# An antibody Fv against ribosomal protein uL29, change by change

The surface this antibody Fv covers is mostly helical, with leucines and isoleucines set among charged side chains, and it runs into a short loop near the C-terminus. It belongs to large ribosomal subunit protein uL29 from Dehalococcoides mccartyi. All structures and binding outcomes here are computed, not measured.

Target sequence: MNISDIRGLSDTEIKKKLEDSHKELFELRLKLSTRQLVNHRELPRVKNDIARILTVMRERELQIR

Starting design: VH: QVQLVQSGAEVKKPGASVKVSCKASGYTFTDYLIHWVRQAPGQGLEWMGYIYPGNGKTKYNEKFRGKATMTSDTSASTAYMELSSLRSDDTAVYYCARSEIKAGPLDYWGQGTTVTVSS VL: DIVMTQSPSTLSASVGDRVTITCKASQDIFFILAWYQQKPGKAPKLLISDTDDLESGVPSRFSGSGSGTEFTLTISSLQPDDFATYFCQQGLYTPYTFGQGTKLEIK

Co-folded model of the target and the binder:
């Protein structure tokens, strides 16, 4: 999910997206700990999504985008 | 090459005020947050708030609302924190530190400014 | 406010030891946790961001792990330069609270 898509979300939607992304991160970590097959790019992708969400949250707090 | 240089130590009487400066160099001052963190003698670290010099917006730890005032001067690449109505329990080292706008990790720190409040 | 609780408060160890410092959050902070090292009379130094991302120039003997509410900092083989106080910090919700610190002392 790119940053421009996240900038289109309401404050409520952003918080929900953060929760959903954290749940996805937890599930990926569980799969890795149990040796289940995962796409090797999924963990970095989810971490990047969360970082972008946090960036947009701070931009709104600071009223800069 | 990023550097934050703070003003020198201060000794103050109760009831006075103090203004600590934090001069930034080696990066674009208006692109990052400046946080203030205090450390009382023998104590841990306590986040006080931040300022975004790009637009002057601030966020305070509610504990320090009314005690601390954070400002910046973009032409001097300098952030300031003023502490008012000083009490002996305001004796601490005060650090400025930088973060990206997403906040969280404080990647560069000033050397600290010791403020001593004694009766 | 999110309370960050470190354990132990003081840890005595010898050069070459493997040490682990734990940080617990009172609420879910996902992976938004940083670790700092502070030596006496010096400013803190960022070691690890986002739970497990080592800062540039930090020796590979330092590592971080965890998620949600429980996090660890591990030093795999303690060196003389590592005797210091260590702090965790959550970066998710203001105020961005620190743990109370763990003093790592030479045994």
């Amino acid at each position: 999910m790119n940053i421009s898509d996240i900038r289109g979300l309401s404050d409520t939607e952003i918080k929900k997206k953060l929760e959903d992304s954290h749940k996805e991160l937890f599930e990926l970590r569980l799969k890795l700990s149990t040796r289940q097959l995962v796409n090797h790019r999924e963990l970095p992708r989810v971490k990047n999504d969360i970082a972008r969400i946090l960036t947009v949250m701070r931009e709104r707090e600071l009223q800069i985008r | 090459q990023v550097q934050l240089v703070q003003s020198g130590a201060e000794v103050k009487k109760p009831g006075a005020s103090v203004k600590v400066s934090c001069k930034a160099s080696g990066y674009t001052f208006t692109d990052y947050l400046i946080h203030w963190v205090r450390q009382a003698p023998g104590q841990g670290l306590e986040w006080m708030g931040y300022i975004y010099p790009g637009n002057g917006k601030t966020k305070y730890n509610e504990k320090f609302r009314g005690k601390a005032t954070m400002t910046s001067d973009t032409s001097a690449s300098t952030a300031y924190m003023e502490l008012s109505s000083l009490r002996s329990d305001d004796t601490a080292v005060y650090y400025c530190a930088r973060s990206e706008i997403k906040a969280g990790p404080l990647d560069y720190w000033g050397q600290g400014t010791t403020v001593t409040v004694s009766s | 406010d999110i309370v960050m609780t470190q354990s132990p408060s003081t840890l005595s160890a010898s050069v070459g030891d493997r040490v682990t410092i734990t940080c617990k959050a009172s609420q879910d902070i996902f992976f938004i946790l940083a670790w700092y090292q502070q030596k006496p009379g010096k400013a803190p130094k960022l070691l690890i961001s986002d739970t497990d991302d080592l800062e540039s120039g930090v020796p590979s003997r330092f590592s971080g792990s965890g998620s949600g509410t429980e996090f660890t900092l591990t030093i795999s083989s303690l060196q003389p330069d590592d005797f210091a106080t260590y702090f965790c910090q959550q970066g998710l919700y203001t105020p961005y609270t620190f743990g109370q610190g763990t003093k790592l002392e030479i045994k």

Numbering is sequential along each chain and follows no antibody scheme. At the start, heavy-chain CDR-H2 covers target Glu61 to Ile64, CDR-H3 and light-chain CDR-L3 meet around target Arg58, and CDR-L1 lies against target Leu18, His22, Leu25 and Ile50. Each step is compared with the parent, the best design so far.

## 1. Light-chain Phe30Met

Phe30Met is predicted to be a probable improvement. The phenylalanine rests on target Leu18, Glu19 and His22, whereas methionine keeps His22 and reaches Leu25 and Ile50, perhaps because a flexible chain fits these aliphatic residues better. Light-chain Ser67 gains a hydrogen bond to target Arg29, while heavy-chain Tyr50 loses one to target Glu61. Met30 is carried forward.

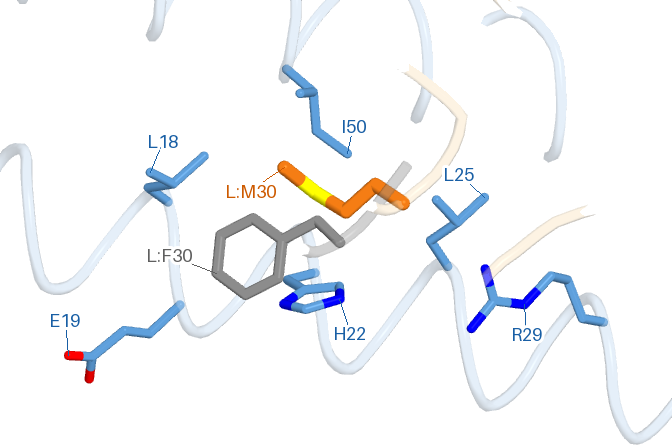
Light-chain Phe30Met, with the old side chain gray, the new one orange and target residues, including His22, Leu25 and Ile50, blue. The close-ups each come from a single predicted structure, whose polar contacts are dashed; the discussion ignores those that don't recur across predictions.

## 2. Heavy-chain Tyr52Phe

Per the model, Tyr52Phe probably does not alter affinity. Either ring lies against target Leu62 and Ile64, so the hydroxyl seems dispensable. The parent keeps tyrosine.

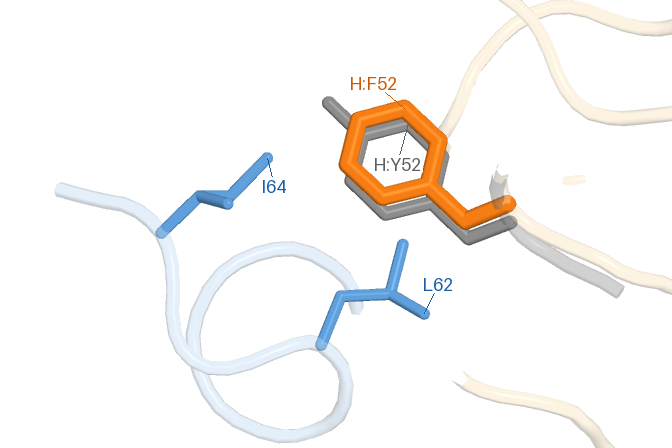
Heavy-chain Tyr52Phe beside target Leu62 and Ile64.

## 3. Heavy-chain Tyr52Trp + Asn55Trp + light-chain Asp28Leu

Given these three changes, the model expects diminished binding. Heavy-chain Trp52 still covers target Leu62 and Ile64, but Trp55 trades a hydrogen bond to the Leu62 backbone for contact with Ile64. Light-chain Leu28 gives up the aspartate's hydrogen bond to target His22 and salt bridge to Arg29, and the pose shifts. The lost polar contacts may be the cost, though no single change can be blamed.

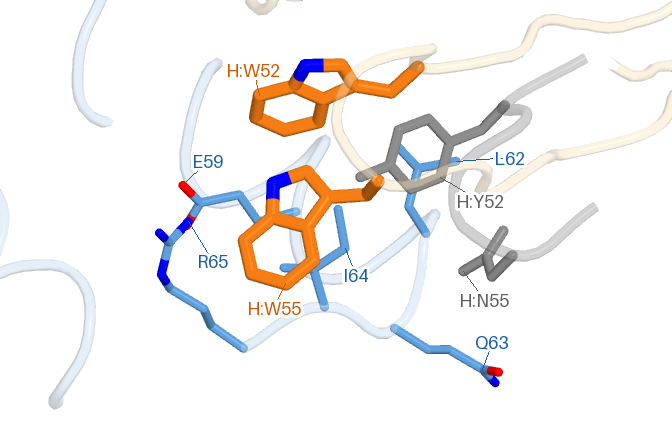
Heavy-chain Tyr52Trp + Asn55Trp near target Leu62, Gln63 and Ile64.

## 4. Heavy-chain Tyr50Val + Lys102Tyr + light-chain Met30Asn

The prediction for this trio is a probable impairment. Heavy-chain Val50 meets target Leu62, and heavy-chain Tyr102 adds target Ala51 to its Thr55 contact. Light-chain Asn30, however, touches only target Leu18, leaving His22, Leu25 and Ile50. The Fv shifts and CDR-H2 loses hydrogen bonds to target Leu62 and Gln63, so the cause could lie at either end of the site.

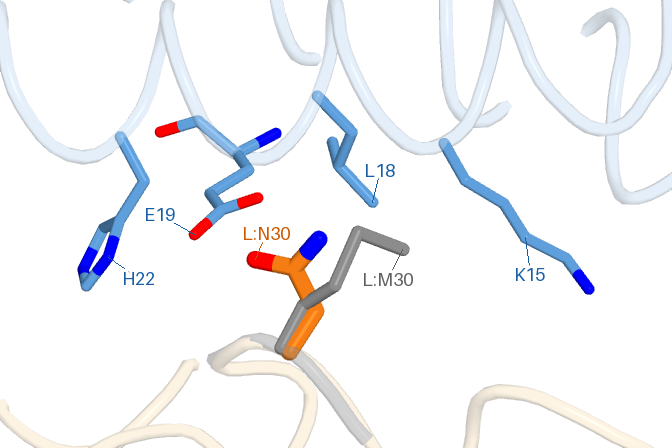
Light-chain Met30Asn near target Leu18 and His22, with the old binder laid onto the new pose.

## 5. Heavy-chain Tyr52Ile

In the model, Tyr52Ile probably lowers affinity. Isoleucine still touches target Leu62 and Ile64, and contacts elsewhere are both gained and lost, so they explain little. Since phenylalanine is tolerated, a flat ring may cover this pair better than a branched chain.

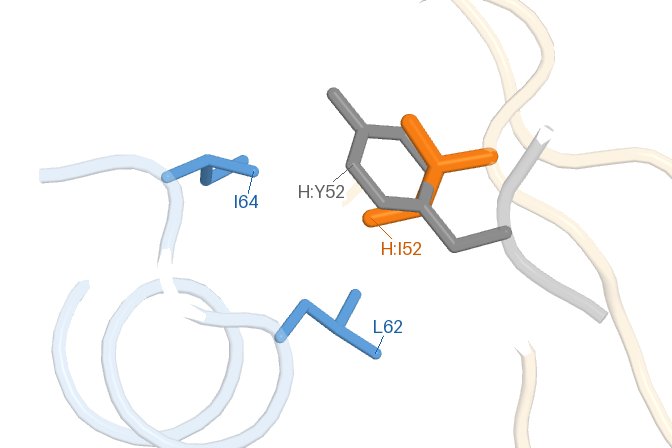
Heavy-chain Tyr52Ile with target Leu62 and Ile64.

## 6. Light-chain Gly91Trp

With Gly91Trp, binding is expected to be about unaltered. Glycine only grazes target Arg58, while tryptophan leans on Leu54 and makes a backbone hydrogen bond to Arg58. But light-chain Leu92 comes off target Leu54, and light-chain Met30 off target Ile50. The gains and losses seem to cancel, and the parent stands.

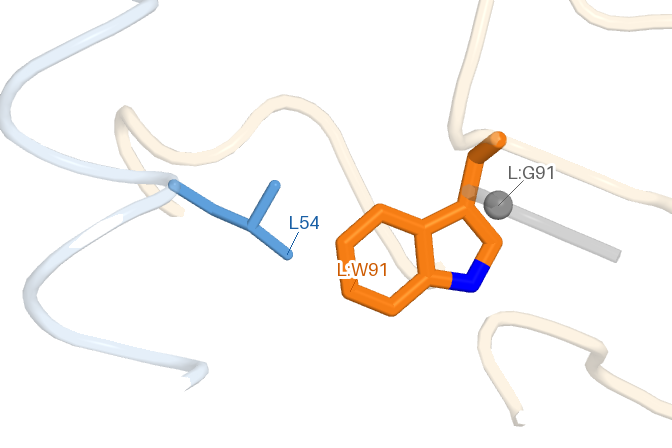
Light-chain Gly91Trp beside target Leu54.

## 7. Heavy-chain Lys102Gln

Lys102Gln is computed to be a probable wash. Lysine rests against target Thr55, and glutamine hydrogen-bonds to it and adds a backbone bond to Arg58. These bonds may only repay the cost of displacing water. Lysine stays.

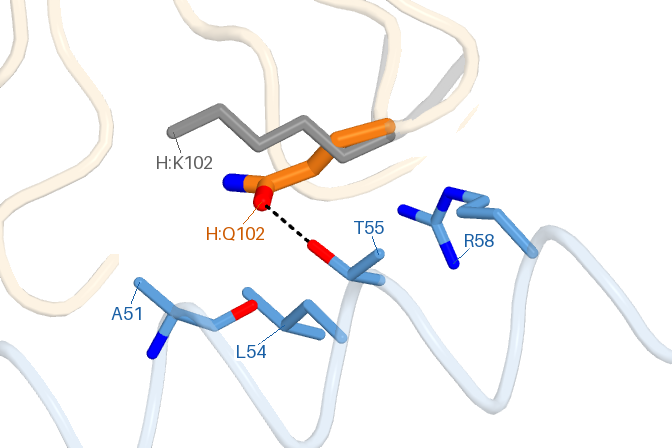
Heavy-chain Lys102Gln with target Ala51, Leu54, Thr55 and Arg58.

## 8. Heavy-chain Ile101Gly + Lys102Phe + light-chain Met30Phe

Per the model, this combination probably lowers affinity sharply. In the parent, heavy-chain Ile101 lies on target Arg58 and Ile64, and heavy-chain Lys102 on target Thr55. The variant cannot be placed reliably, so its contacts are unknown. Stripping a CDR-H3 side chain and undoing step 1 could both contribute.

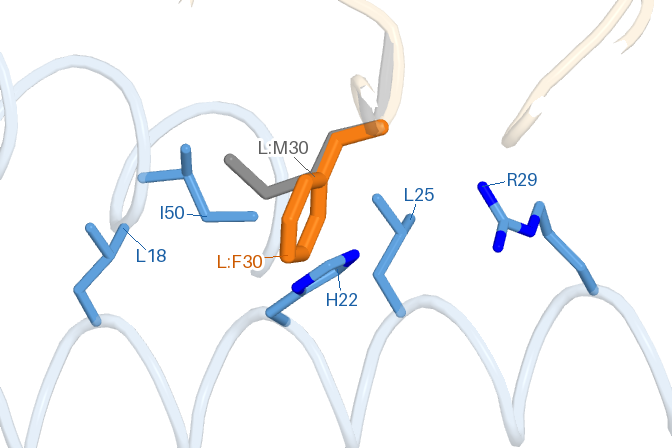
Light-chain Met30Phe near target His22, Leu25 and Ile50, with the variant laid onto the parent's pose.

## 9. Heavy-chain Lys102Phe + light-chain Met30Phe + Leu92Phe

Given three new phenylalanines, the model expects greatly diminished binding. The parent's light-chain Leu92 touches target Leu54 and makes a backbone hydrogen bond to Arg58, but the variant's placement is too uncertain to compare. The rings may crowd the helical surface. Two changes are shared with step 8, which makes them suspects without isolating either.

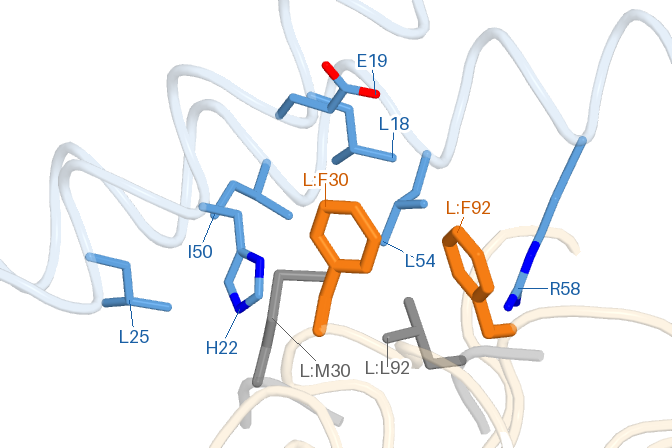
Light-chain Met30Phe + Leu92Phe with target His22, Ile50, Leu54 and Arg58.

## 10. Light-chain Met30His

Met30His is modelled as a probable impairment. No dependable pose shows what replaces methionine's contacts with target His22, Leu25 and Ile50. A rigid, polar ring plausibly suits this largely hydrophobic patch less well. The step 1 design remains the parent.

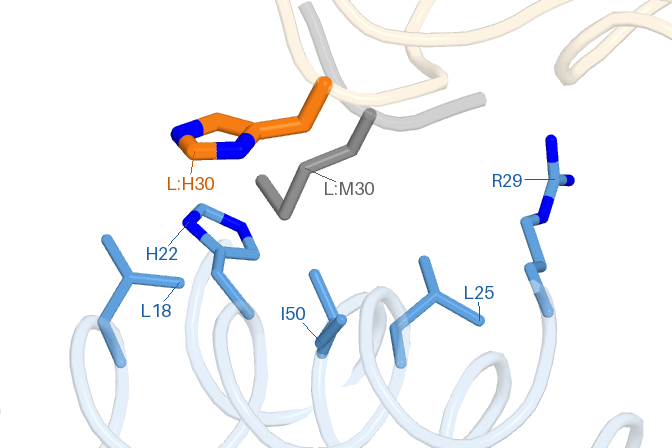
Light-chain Met30His near target His22, Leu25 and Ile50.

## 11. Heavy-chain Ser99Glu

According to the model, Ser99Glu probably boosts affinity. Serine has no lasting contact with the target, whereas the longer, negatively charged glutamate forms a salt bridge with target Arg58, the likely source of the gain. Heavy-chain Lys59 also pairs with target Glu61, though heavy-chain Ile101 leaves target Ile64. This variant becomes the parent.

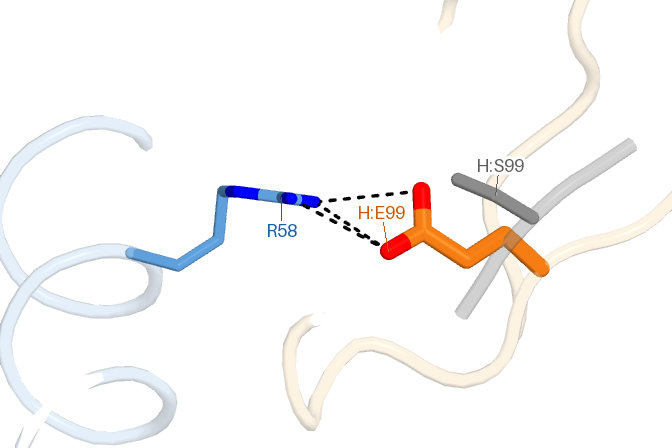
Heavy-chain Ser99Glu beside target Arg58.

## 12. Heavy-chain Asn55Thr + Ala103Pro + light-chain Asp53Lys

With these changes together, the model expects much improved binding. Heavy-chain Thr55 preserves the hydrogen bond to the target Leu62 backbone. Heavy-chain Pro103 covers target Arg58 as well as the Leu54 that alanine touches, and neighbouring Lys102 gains target Ala51. Light-chain position 53 has no stable contact before or after. Proline may stiffen CDR-H3 in a useful shape, but the credit cannot be divided. All three are carried forward.

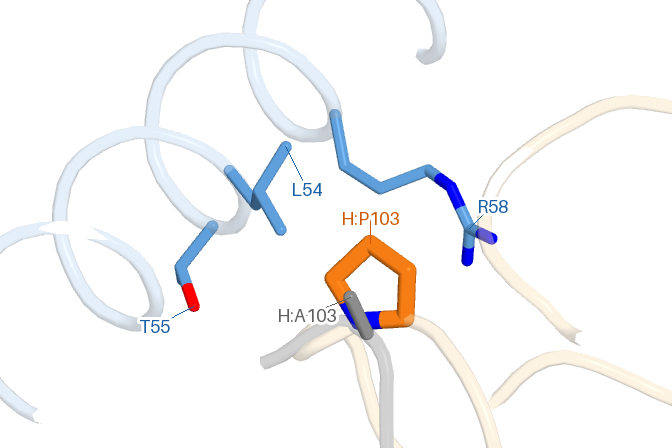
Heavy-chain Ala103Pro with target Leu54, Thr55 and Arg58.

## 13. Heavy-chain Glu99Thr

For Glu99Thr, the prediction is a probable impairment. The salt bridge to target Arg58 disappears, as does the one between light-chain Asp52 and target Lys47. Threonine, like serine, is short and neutral, which suggests that this position needs reach and charge. Glutamate stays.

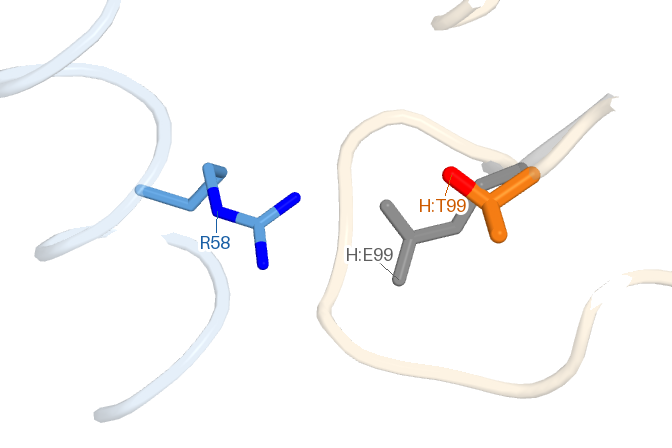
Heavy-chain Glu99Thr beside target Arg58.

## 14. Heavy-chain Leu33Glu

Per the model, Leu33Glu probably lowers affinity a great deal. Glutamate keeps leucine's contact with target Leu62 and even adds a salt bridge to Arg58, so the contacts do not explain the loss. Burying a carboxylate beside a leucine may be costly, especially when heavy-chain Glu99 already pairs with that arginine.

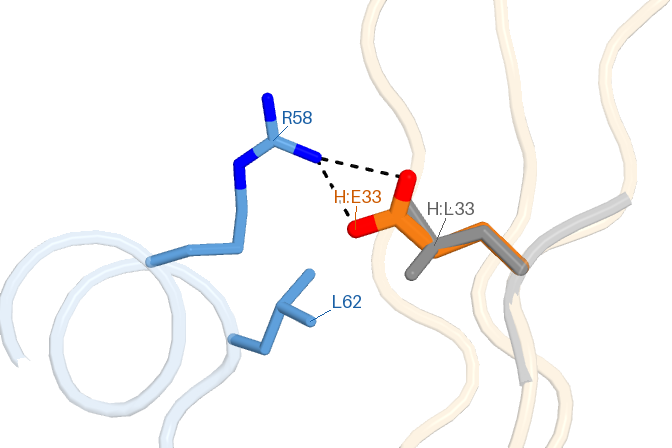
Heavy-chain Leu33Glu with target Arg58 and Leu62.

## 15. Heavy-chain Ile101Gly

Given Ile101Gly alone, expected binding is diminished. In this parent the isoleucine lies against target Arg58 and Ile64, and glycine holds neither. It may also loosen the loop. Gains elsewhere, including a hydrogen bond from heavy-chain Tyr50 to target Glu61, apparently do not compensate.

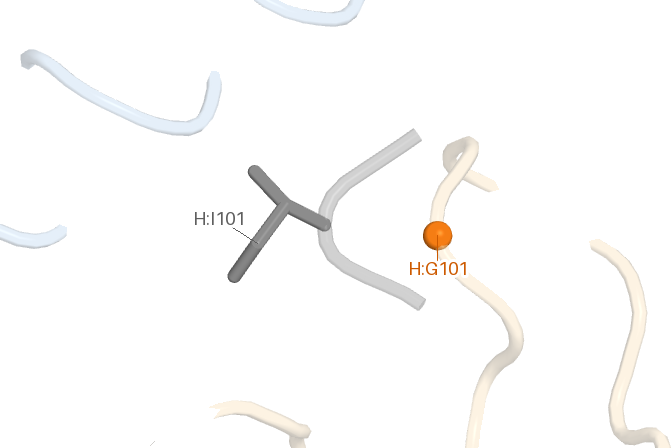
Heavy-chain Ile101Gly, with the old binder laid onto the new pose and no target residue close enough to draw.

## 16. Light-chain Asp50Phe

Asp50Phe comes out of the model as a probable wash. Neither side chain engages the target steadily, which may be why so large a chemical difference matters so little. The parent is kept.

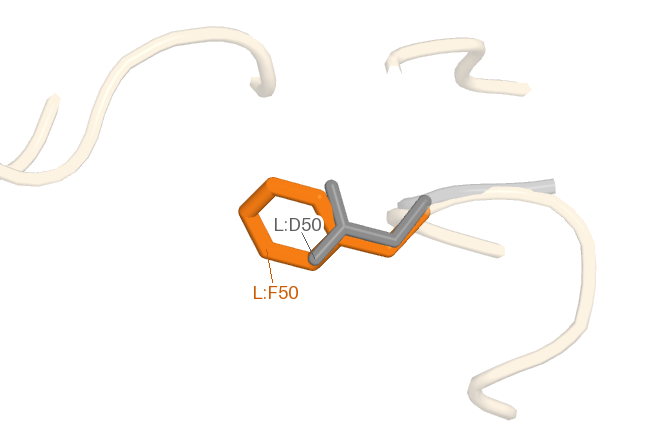
Light-chain Asp50Phe, with no target residue near enough to show.

## 17. Heavy-chain Leu33Phe

In the model, Leu33Phe probably leaves affinity as it is. The ring keeps target Leu62 and adds Arg58, but heavy-chain Tyr50 and Thr55 lose their contacts with Leu62. This looks like an even trade between hydrophobic residues, and leucine stays.

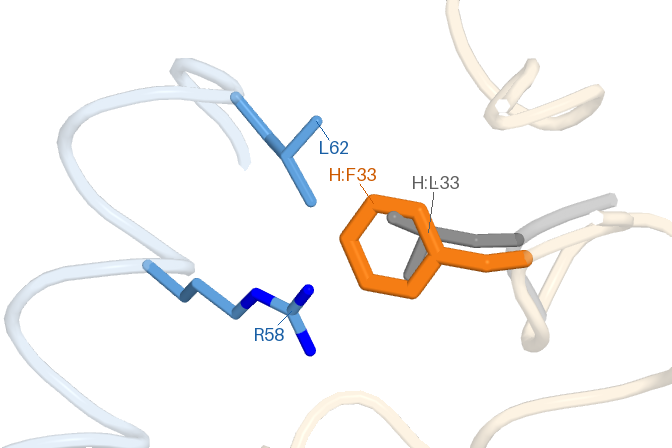
Heavy-chain Leu33Phe with target Arg58 and Leu62.

## What the target wants from a binder

The best design in the series is that of step 12, with heavy-chain Asn55Thr + Ser99Glu + Ala103Pro and light-chain Phe30Met + Asp53Lys. It is predicted to bind far better than the start, and its interface is modelled with confidence.

Final design: VH: QVQLVQSGAEVKKPGASVKVSCKASGYTFTDYLIHWVRQAPGQGLEWMGYIYPGTGKTKYNEKFRGKATMTSDTSASTAYMELSSLRSDDTAVYYCAREEIKPGPLDYWGQGTTVTVSS VL: DIVMTQSPSTLSASVGDRVTITCKASQDIMFILAWYQQKPGKAPKLLISDTDKLESGVPSRFSGSGSGTEFTLTISSLQPDDFATYFCQQGLYTPYTFGQGTKLEIK

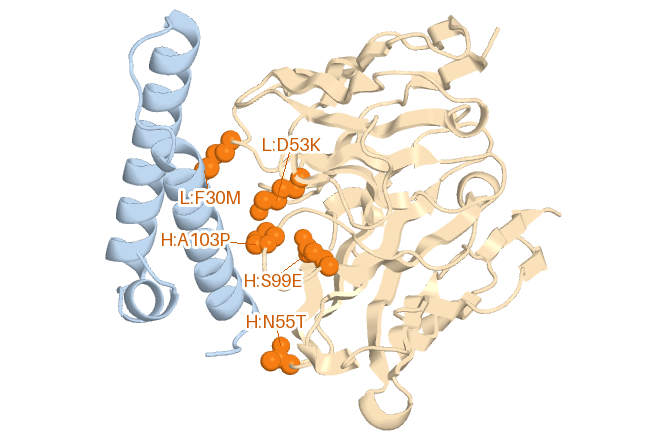
The whole final complex, with the target pale blue, the binder pale orange and side chains that differ from the start as orange spheres.

The predictions favor an interface built around target Arg58, with a glutamate at heavy-chain 99 to pair with its charge, heavy-chain Ile101 packed against it and light-chain Tyr96 supplying a hydrogen bond. Heavy-chain Pro103 sits there too, although it is favored only as part of a group of changes.

On either side, they favor hydrophobic contact. Target Leu62 and Ile64 are best served by an aromatic ring at heavy-chain 52, with leucine or phenylalanine at heavy-chain 33. The patch around target His22 and Ile50 prefers flexible methionine at light-chain 30 to phenylalanine or histidine. Salt bridges from heavy-chain Lys59 to target Glu61 and from light-chain Asp52 to target Lys47 complete the modelled site, though neither is tested directly.

The predictions argue against an acid at heavy-chain 33, a short neutral residue at 99, glycine at 101, isoleucine at 52, and introducing several bulky rings at once. They give little reward to a new contact that displaces a neighbour's.